# Reviewing a minibinder against a Paenibacillus DUF2716 protein

The starting design is a 63-residue minibinder that meets its target, a DUF2716 domain-containing protein from Paenibacillus, through its first helix, two strands, its loops and part of a second helix. All structures and effects described here come from prediction rather than measurement, and real binding may differ.

Target sequence: MKNWIEINENEENEIWDKIYNDLKFKPSVHPNDWPSLQISAPYIKYDVSDIYKDNKYEELYKDLEEKMENIFVECTKENEYVLALDWQHRCYYFNPRIESIRDEFGEWPVPIFPNGDYYFFIQKEFKWGFLGHPWEKSISIFGEELIQSIEQKKPKLLKKIVDKNF

Starting binder: RLPNTWEHKGYSIRVKFYEGKFKLFAFKIGDPETVKNAILLKEVPPSEHDLLEFHNVAKETFK

Co-folded model of the target and the binder:
Amino acid sequence: MKNWIEINENEENEIWDKIYNDLKFKPSVHPNDWPSLQISAPYIKYDVSDIYKDNKYEELYKDLEEKMENIFVECTKENEYVLALDWQHRCYYFNPRIESIRDEFGEWPVPIFPNGDYYFFIQKEFKWGFLGHPWEKSISIFGEELIQSIEQKKPKLLKKIVDKNF
Amino acid sequence: RLPNTWEHKGYSIRVKFYEGKFKLFAFKIGDPETVKNAILLKEVPPSEHDLLEFHNVAKETFK
């Protein structure tokens, strides 16, 4: 069983249509167009700009990746895939229970941290989601199950709350 | 739009964190995206991560 399975074009289009319609996704590099997402409660938005400071990128990235992989396991059933989405690039069904493949530079097919692209990790029925915004330098999480797991496992990067609604 | 992965003038352009720095790599389209095939265009510490600068460097390198 592969841990990353490329989503076919028809299914990908349906998923992105749902993101544009249900999350009101409006991608933009311009702050005047933010927030790029409208997320129903419960949600928490974190400022993640600290990852770039004090030469801590590698430490904070590894902590986030390892903890989120475990959190995704906790928030999915056996044989359940997470939608791993890279806006306007290849998207994948992701199985967090299988050790992820990496490219020769050490990255997952869709990285956990949004260092220049929108990276979304969403439960297949949109019950919860982890939404990376590269320009705002934020990560928004929604869905009670995901929020509870993140609050318990406490990724080091997810500490500065800039918006929430319960 | 300033992505960290794009195409320009027959190259696949990638911004990646590798060996302690953010690196701007180019790969000929059609070649495997391996360390061996990577053309390093620029590297900076994390505090200097700037996607606009990376896009400008790629533009200037491959006119």
């Amino acid at each position: 069983m592969k841990n990353w399975i490329e989503i076919n074009e028809n299914e990908e289009n349906e998923i992105w249509d749902k993101i544009y319609n249900d999350l009101k996704f409006k991608p933009s590099v311009h702050p005047n167009d933010w927030p790029s997402l409208q997320i129903s409660a419960p949600y928490i938005k974190y400022d993640v700009s600290d990852i770039y400071k004090d030469n801590k990128y590698e430490e904070l990235y590894k902590d986030l990746e390892e903890k989120m992989e475990n959190i995704f396991v906790e928030c999915t059933k056996e044989n359940e895939y997470v939608l791993a989405l890279d806006w306007q690039h290849r998207c994948y069904y992701f199985n967090p229970r299988i050790e992820s493949i990496r490219d020769e530079f050490g990255e997952w097919p869709v990285p956990i941290f949004p260092n220049g692209d929108y990276y979304f990790f969403i439960q297949k029925e949109f019950k919860w989601g982890f939404l990376g915004h590269p320009w705002e330098k934020s990560i928004s999480i929604f869905g009670e199950e995901l929020i509870q797991s993140i609050e318990q496992k406490k990724p080091k990067l997810l500490k500065k709350i800039v918006d929430k609604n319960f | 739009r300033l992505p960290n992965t794009w195409e320009h003038k027959g190259y696949s352009i990638r911004v990646k964190f590798y060996e302690g720095k953010f690196k701007l790599f180019a790969f000929k389209i059609g070649d495997p995206e391996t360390v061996k095939n990577a053309i390093l265009l620029k590297e900076v510490p994390p505090s200097e991560h700037d996607l606009l600068e990376f896009h400008n460097v790629a533009k200037e390198t491959f006119k």

The binder's Lys16, Tyr18, Phe25, Phe27 and Val35 gather around target Phe105, which sits in an acidic loop. Its Phe17, Phe22, Pro46 and His49 cover the patch formed by target Tyr52 and Tyr57, while its N-terminus reaches target Trp87 to His89 and Asn115 to Asp117. Each step is compared with the reference, the best design so far, and swaps carry forward only when their variant becomes the reference.

## The Phe105 loop and the tyrosine patch

Step 1 is Thr34Ile/Ala38Leu. Binder Thr34 rests against target Glu104, and Ala38 grazes target Phe105. The variant's predicted affinity decreases sharply, and it has no reliable placement on the target. Lost polarity beside the glutamate or extra bulk beside the ring could be responsible.

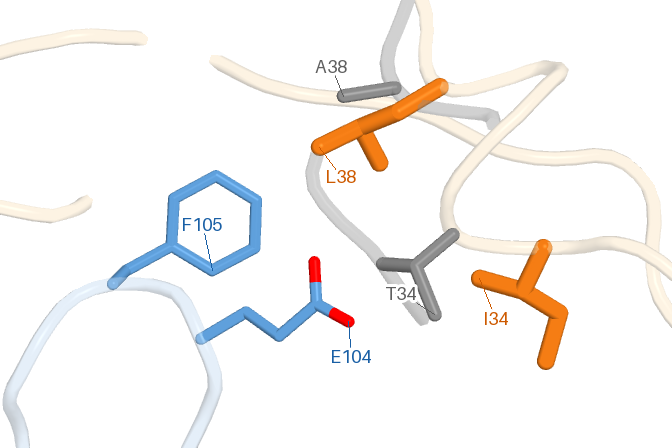
Thr34Ile/Ala38Leu overlaid on the reference pose near target Glu104 and Phe105, with old side chains gray, new ones orange and target residues blue. In every panel, a dashed line is a polar contact in that particular model; the discussion ignores those that don't recur across predictions.

Step 2 is Asn4Trp/Pro46Phe. Binder Asn4 hydrogen-bonds to target Asn115 and Tyr119 and touches Gly116, while Pro46 lies against target Tyr52 and Tyr57. The modelled hold on the target is much weaker, and the binding mode becomes uncertain. Two large rings may be too much for sites that held compact residues.

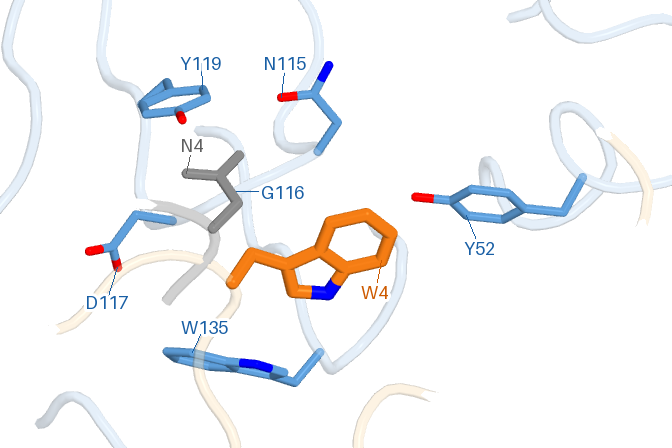
Asn4Trp with target Asn115, Gly116, Asp117 and Tyr119.

Step 3 is Lys16Gly/Phe22Val. Binder Lys16 forms salt bridges with target Asp103 and Glu107 and leans on Phe105; Phe22 contacts target Tyr52 and Tyr57. Interaction is predicted to be strongly disfavoured, with no dependable pose. Glycine removes the charge and valine shortens the hydrophobic reach, so both patches probably lose support.

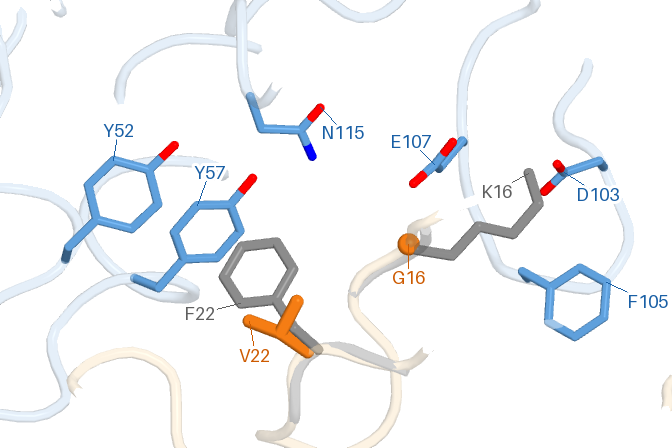
Lys16Gly/Phe22Val overlaid on the reference pose, with target Asp103, Phe105, Glu107, Tyr52 and Tyr57.

Step 4 is Phe22Leu/Ser47Thr. Binder Phe22 sits against both target tyrosines, and Ser47 makes a backbone-to-backbone hydrogen bond with target Tyr52. Modelled binding rises, and this variant becomes the reference. Leu22 keeps both tyrosine contacts, while Thr47 keeps the backbone bond and also touches target Lys53.

The pose shifts too: binder Trp6 gains target Gly116 and Trp135, while Arg1 leaves target Trp87 and Asp117. A more flexible side chain at 22 or the added methyl at 47 may let the binder settle better, but their contributions cannot be separated.

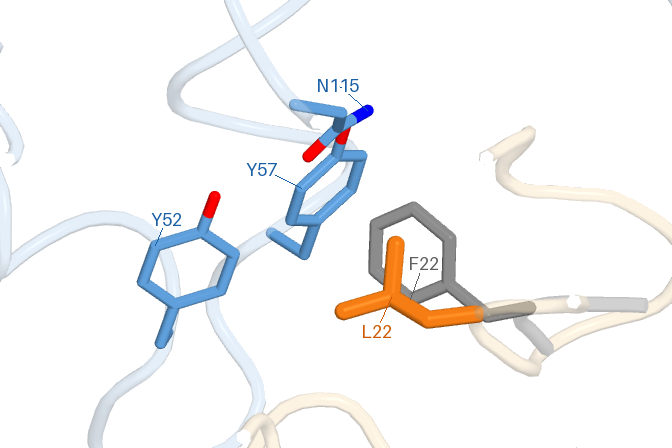
Phe22Leu with target Tyr52, Tyr57 and Asn115.

## The binder's N-terminus

Step 5 is Arg1Tyr/Leu2Ala. Binder Arg1 now only brushes target Tyr20, while Leu2 touches target Pro27 and Trp87 and hydrogen-bonds through its backbone to Gln88. The pair appears inconsequential for predicted binding, so the reference stays. Tyr1 skims the target around Pro27, and Ala2 keeps only its Pro27 contact. Binder Trp6 trades target Trp135 for Asp117, and Arg14 loses its salt bridge to that aspartate. These contacts seem to rearrange at little cost.

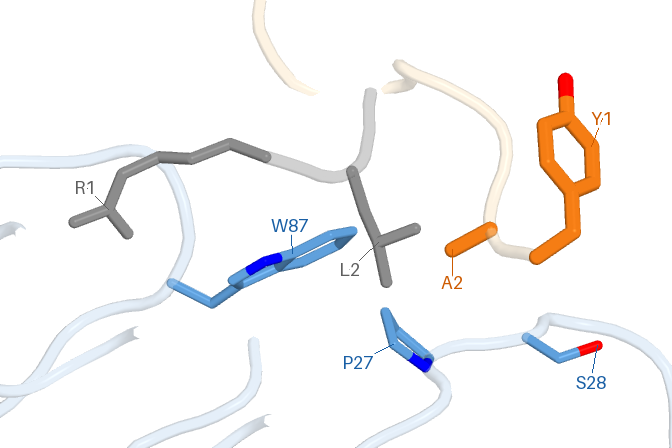
Arg1Tyr/Leu2Ala near target Pro27, Ser28 and Trp87, with the old binder overlaid on the new pose.

## The strands and their surroundings

Step 6 is Lys16Met/Phe25Lys. Binder Lys16 pairs with target Asp103 and Glu107, and both it and Phe25 touch target Phe105. The prediction suggests far poorer binding and gives no trustworthy pose. Methionine, like glycine earlier, cannot make the salt bridges, while lysine at 25 replaces a ring-to-ring contact with a charged chain. Either could explain the loss.

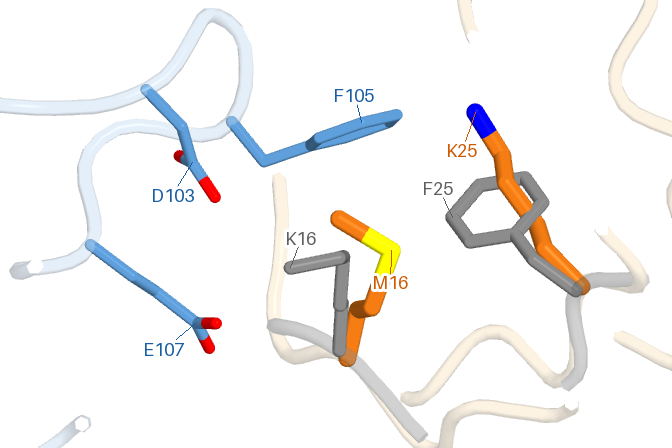
Lys16Met/Phe25Lys overlaid on the reference pose, with target Asp103, Phe105 and Glu107.

Step 7 is Phe17Lys/Leu51Glu. Binder Phe17 lies against target Tyr57 and Glu58, and Leu51 against target Gly116, Pro134 and Trp135. Predicted affinity decreases greatly. Lys17 keeps Tyr57 and forms a salt bridge with Glu58, but Glu51 retains only Trp135. Binder His55 gains target Val29, and Thr47 loses target Lys53. An exposed salt bridge probably cannot repay the loss of hydrophobic surface.

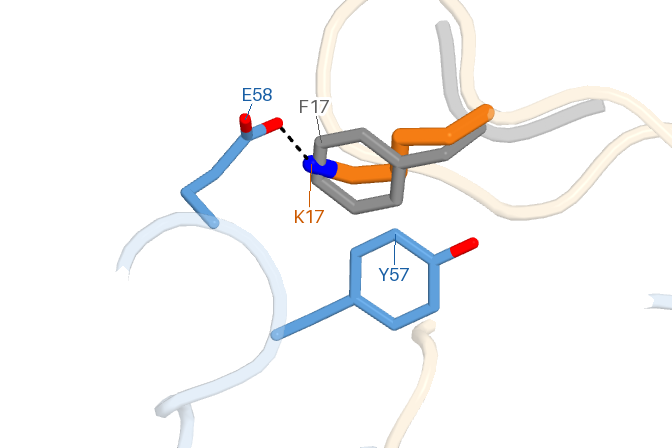
Phe17Lys with target Tyr57 and Glu58.

Step 8 is Tyr18Met/Ala38Thr. Binder Tyr18 presses against target Phe105, which Ala38 just reaches. The computed hold is far weaker, and the binder's position is left unresolved. Phe105 may need the flat ring at 18, or position 38 may lack room for more than alanine, which would also fit step 1.

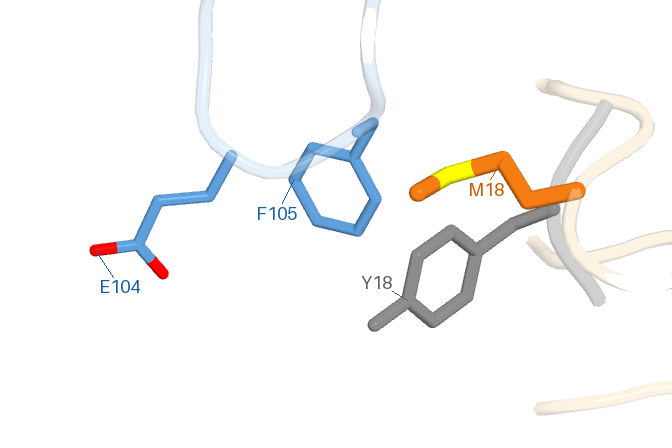
Tyr18Met overlaid on the reference pose beside target Glu104 and Phe105.

Step 9 is Thr5Ser/Glu33Arg. Binder Thr5 lies at the fringe of target Val29, Trp87 and Gln88, and Glu33 at the fringe of target Phe105. Interaction is expected to be heavily disfavoured, and no convincing complex emerges. Such faint original contacts do not explain so large a loss.

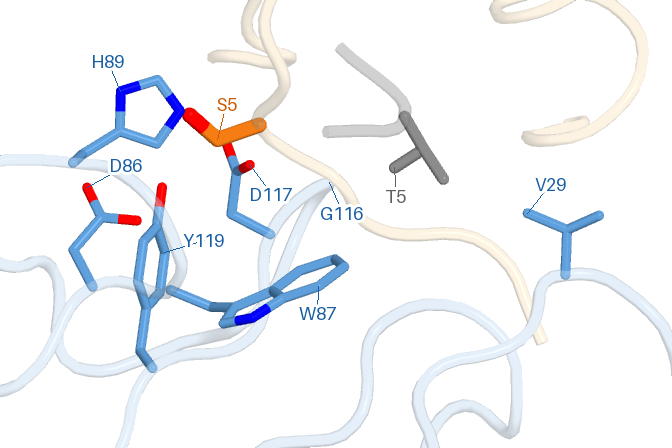
Thr5Ser overlaid on the reference pose near target Val29, Trp87 and His89.

Step 10 is Pro3Asp/Phe25Tyr. Binder Pro3 lightly touches target Trp87 and Gln88, and Phe25 sits against target Phe105. Modelled binding holds steady, and the reference is kept. Asp3 finds no lasting partner and binder Trp6 loses target Gly116, but Tyr25 stays on Phe105. Taken with step 6, this suggests that either ring serves at 25.

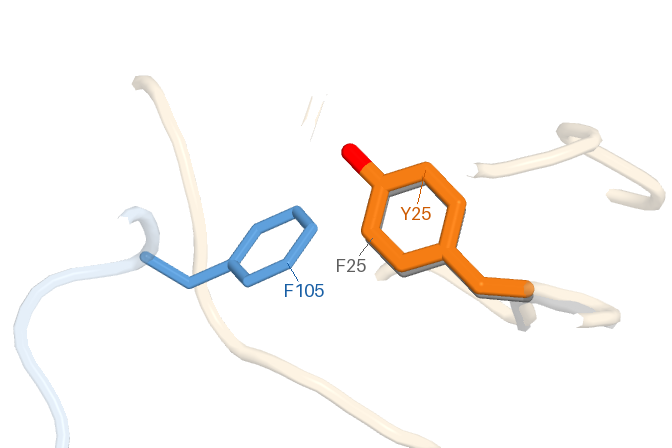
Phe25Tyr against target Phe105.

Step 11 is Tyr18Arg/Leu52Phe. Binder Tyr18 contacts target Phe105, and binder Leu52 contacts target Trp135. The pair appears highly detrimental to predicted binding, with no credible pose. Arginine at 18 might seem suited to the acidic loop, but like methionine it gives up the ring. Crowding by phenylalanine at 52 is also possible.

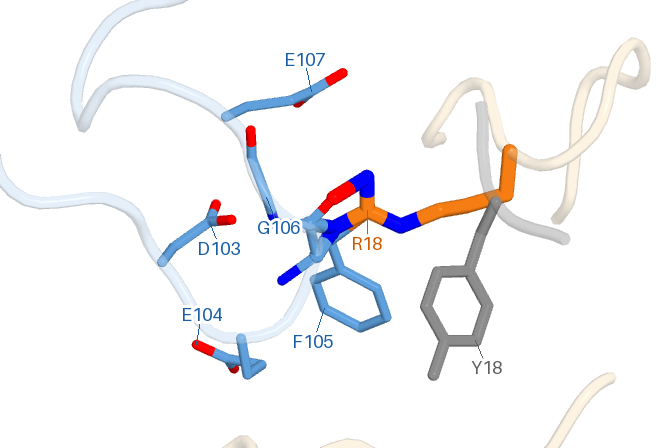
Tyr18Arg beside the target loop from Asp103 to Glu107.

Step 12 is Phe17Tyr/Thr34Val. Binder Phe17 touches target Tyr57 and Glu58, and Thr34 touches target Glu104. Modelling suggests much poorer binding and cannot place the binder reliably. Both swaps are small, adding one hydroxyl and removing another. Together with steps 1 and 7, this hints that 34 prefers polarity or that 17 resists it, without settling which.

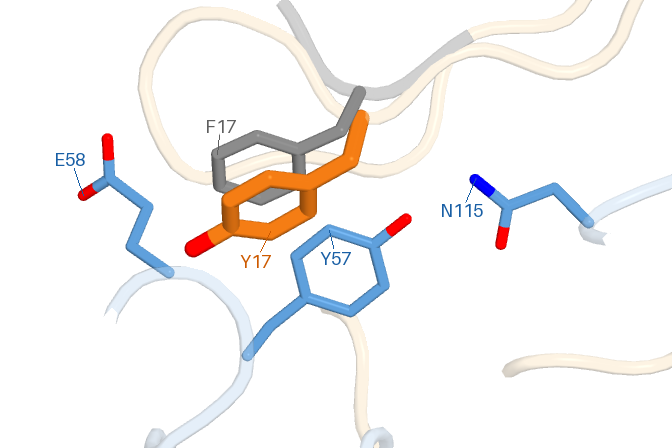
Phe17Tyr overlaid on the reference pose, with target Tyr57, Glu58 and Asn115.

Step 13 is Val35Phe/Leu52Ile. Binder Val35 touches target Glu104 and Phe105 and hydrogen-bonds to Glu104 through its backbone; Leu52 rests on target Trp135. Predicted affinity is maintained, and the reference stands. Both new residues keep those contacts, probably because a backbone bond needs no particular side chain and isoleucine resembles leucine. Elsewhere, binder Arg1 gains target His30, while Trp6 loses target Gly116 and Arg14 its hydrogen bond to target His89.

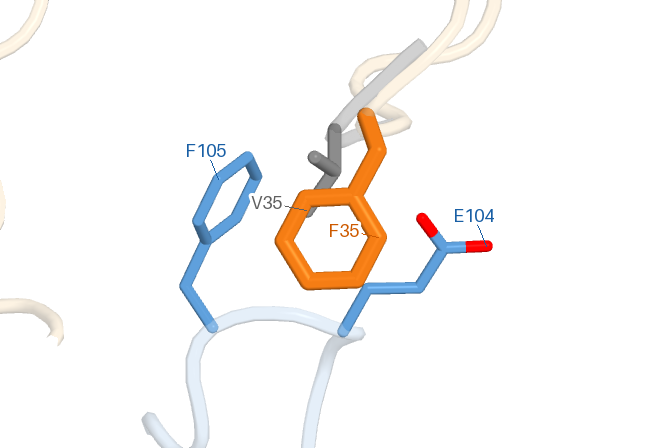
Val35Phe with target Glu104 and Phe105.

## Around target Asp86 to His89 and the flanking loops

Step 14 is Arg14Glu/Pro46Glu. Binder Arg14 forms salt bridges with target Asp86 and Asp117 and hydrogen-bonds to His89, while Pro46 sits on target Tyr52 and Tyr57. The predicted hold is weaker. Glu14 has no steady contact, plausibly because the aspartates repel it. Glu46 hydrogen-bonds to the target backbone from Asn55 to Tyr57 but leaves Tyr52, and binder Thr47 loses its backbone bond to that tyrosine. The new bonds apparently do not compensate.

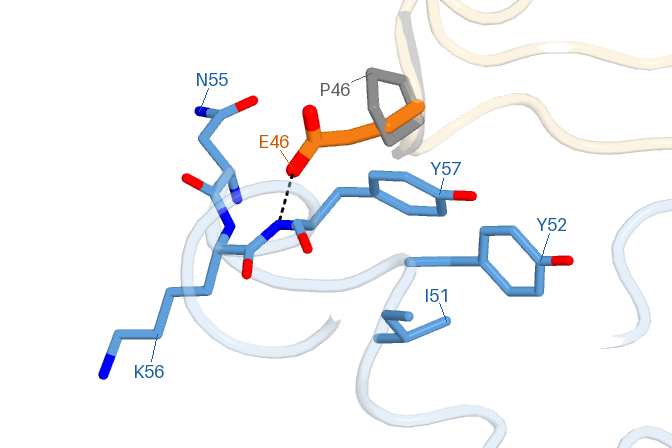
Pro46Glu with target Tyr52, Asn55, Lys56 and Tyr57.

Step 15 is Pro3Trp/His49Phe. Binder Pro3 makes only glancing contact with target Trp87 and Gln88, and His49 both touches and hydrogen-bonds to target Tyr52. Interaction is predicted to be favoured, and this variant becomes the reference. Trp3 hydrogen-bonds to target Gln88 through its backbone and also bonds to the backbone of target Gly116. Phe49 stays against Tyr52 without the hydrogen bond.

Binder Ser12 gains a bond to target His89 and Leu22 reaches target Asn115, while Trp6 loses target Gly116 and Trp135, and Arg14 loses target Asp117. The gain may come from tryptophan's reach and indole NH, which aspartate at 3 lacked, or from a more hydrophobic partner for Tyr52.

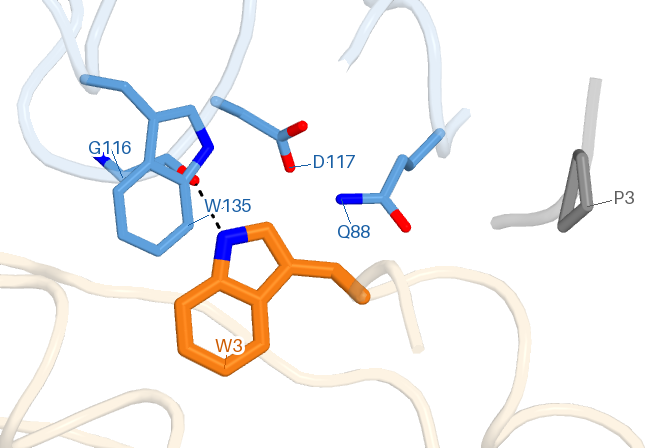
Pro3Trp with target Gln88, Gly116, Asp117 and Trp135, the old binder overlaid on the new pose.

Step 16 is Thr5Ile/Ser12Asp. Binder Thr5 now has no persistent contact, and Ser12 hydrogen-bonds to target His89. Modelled binding stays level, so neither swap is kept. Ile5 reaches target Trp135, and Asp12 preserves the His89 bond. Binder Arg14 regains target Asp117, while Lys16 lies less closely against target Glu107. These changes may be minor or may offset one another.

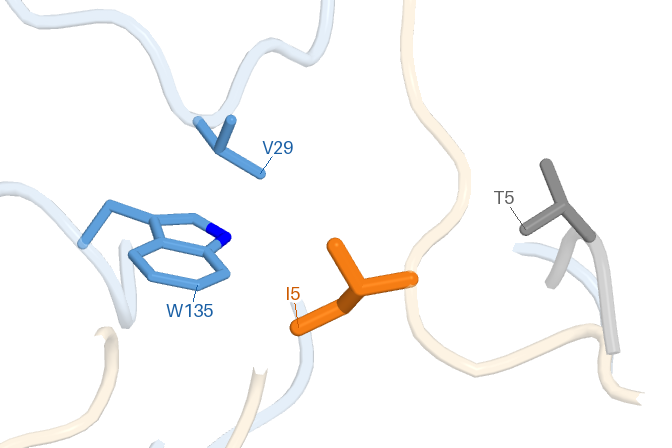
Thr5Ile near target Val29 and Trp135, with the old binder overlaid on the new pose.

Step 17 is Leu2Ile/Val35Thr. Binder Leu2 skims target Gln88, and Val35 lies against target Glu104 and Phe105, its backbone bonded to Glu104. The pair appears neutral for predicted binding, and the reference remains. Ile2 is equally peripheral. Thr35 keeps valine's contacts and adds a hydrogen bond to Glu104, and binder Ala38 closes on Phe105. As in step 13, the backbone at 35 seems to matter more than the side chain.

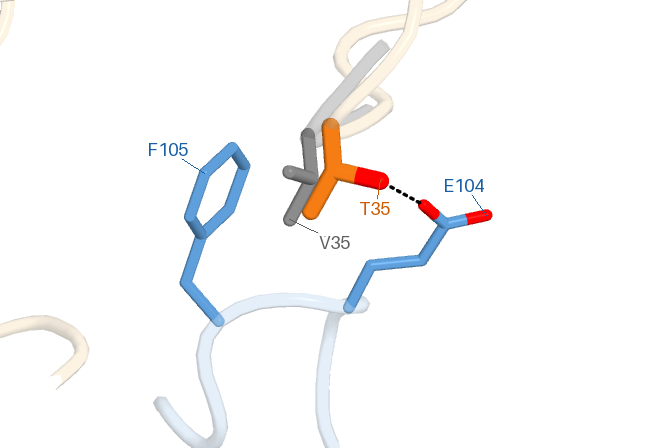
Val35Thr with target Glu104 and Phe105.

## The resulting design

The best design comes from step 15 and carries Pro3Trp/Phe22Leu/Ser47Thr/His49Phe. It is predicted to bind far better than the start, with a confidently modelled interface.

Final binder: RLWNTWEHKGYSIRVKFYEGKLKLFAFKIGDPETVKNAILLKEVPPTEFDLLEFHNVAKETFK

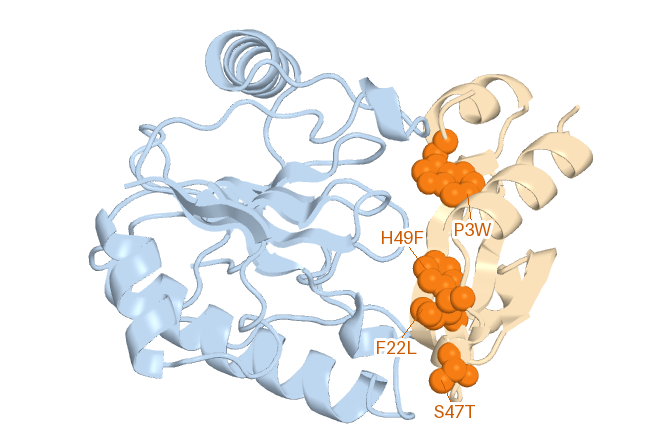
The final complex, with the target pale blue, the binder pale orange and side chains that differ from the start as orange spheres.

## What the target wants

Every swap was tested in a pair, so preferences at single positions are inferences. Around target Phe105, the predictions favour aromatic binder residues at 18, 25 and 27, with Lys16 pairing with target Asp103 and Glu107. Binder Thr34 and Ala38 are best retained, whereas 35 accepts valine, phenylalanine or threonine with its backbone bond intact.

At target Tyr52 and Tyr57, the predictions favour a hydrophobic cover of binder Phe17, Leu22, Pro46 and Phe49, alongside the backbone bond from Thr47. Target Trp135 suits aliphatic partners: leucine at binder 51, and leucine or isoleucine at 52. Along the target's Asp86 to His89 stretch, the favoured binder residues are Trp3, which also reaches target Gly116, a hydrogen-bonding residue at 12, and Arg14.

The predictions argue against putting charge into the hydrophobic contacts, removing the positive charge at binder 14 or 16, and enlarging 38. An added salt bridge or hydrogen bond is no guarantee of better predicted binding, particularly when an existing contact is given up for it.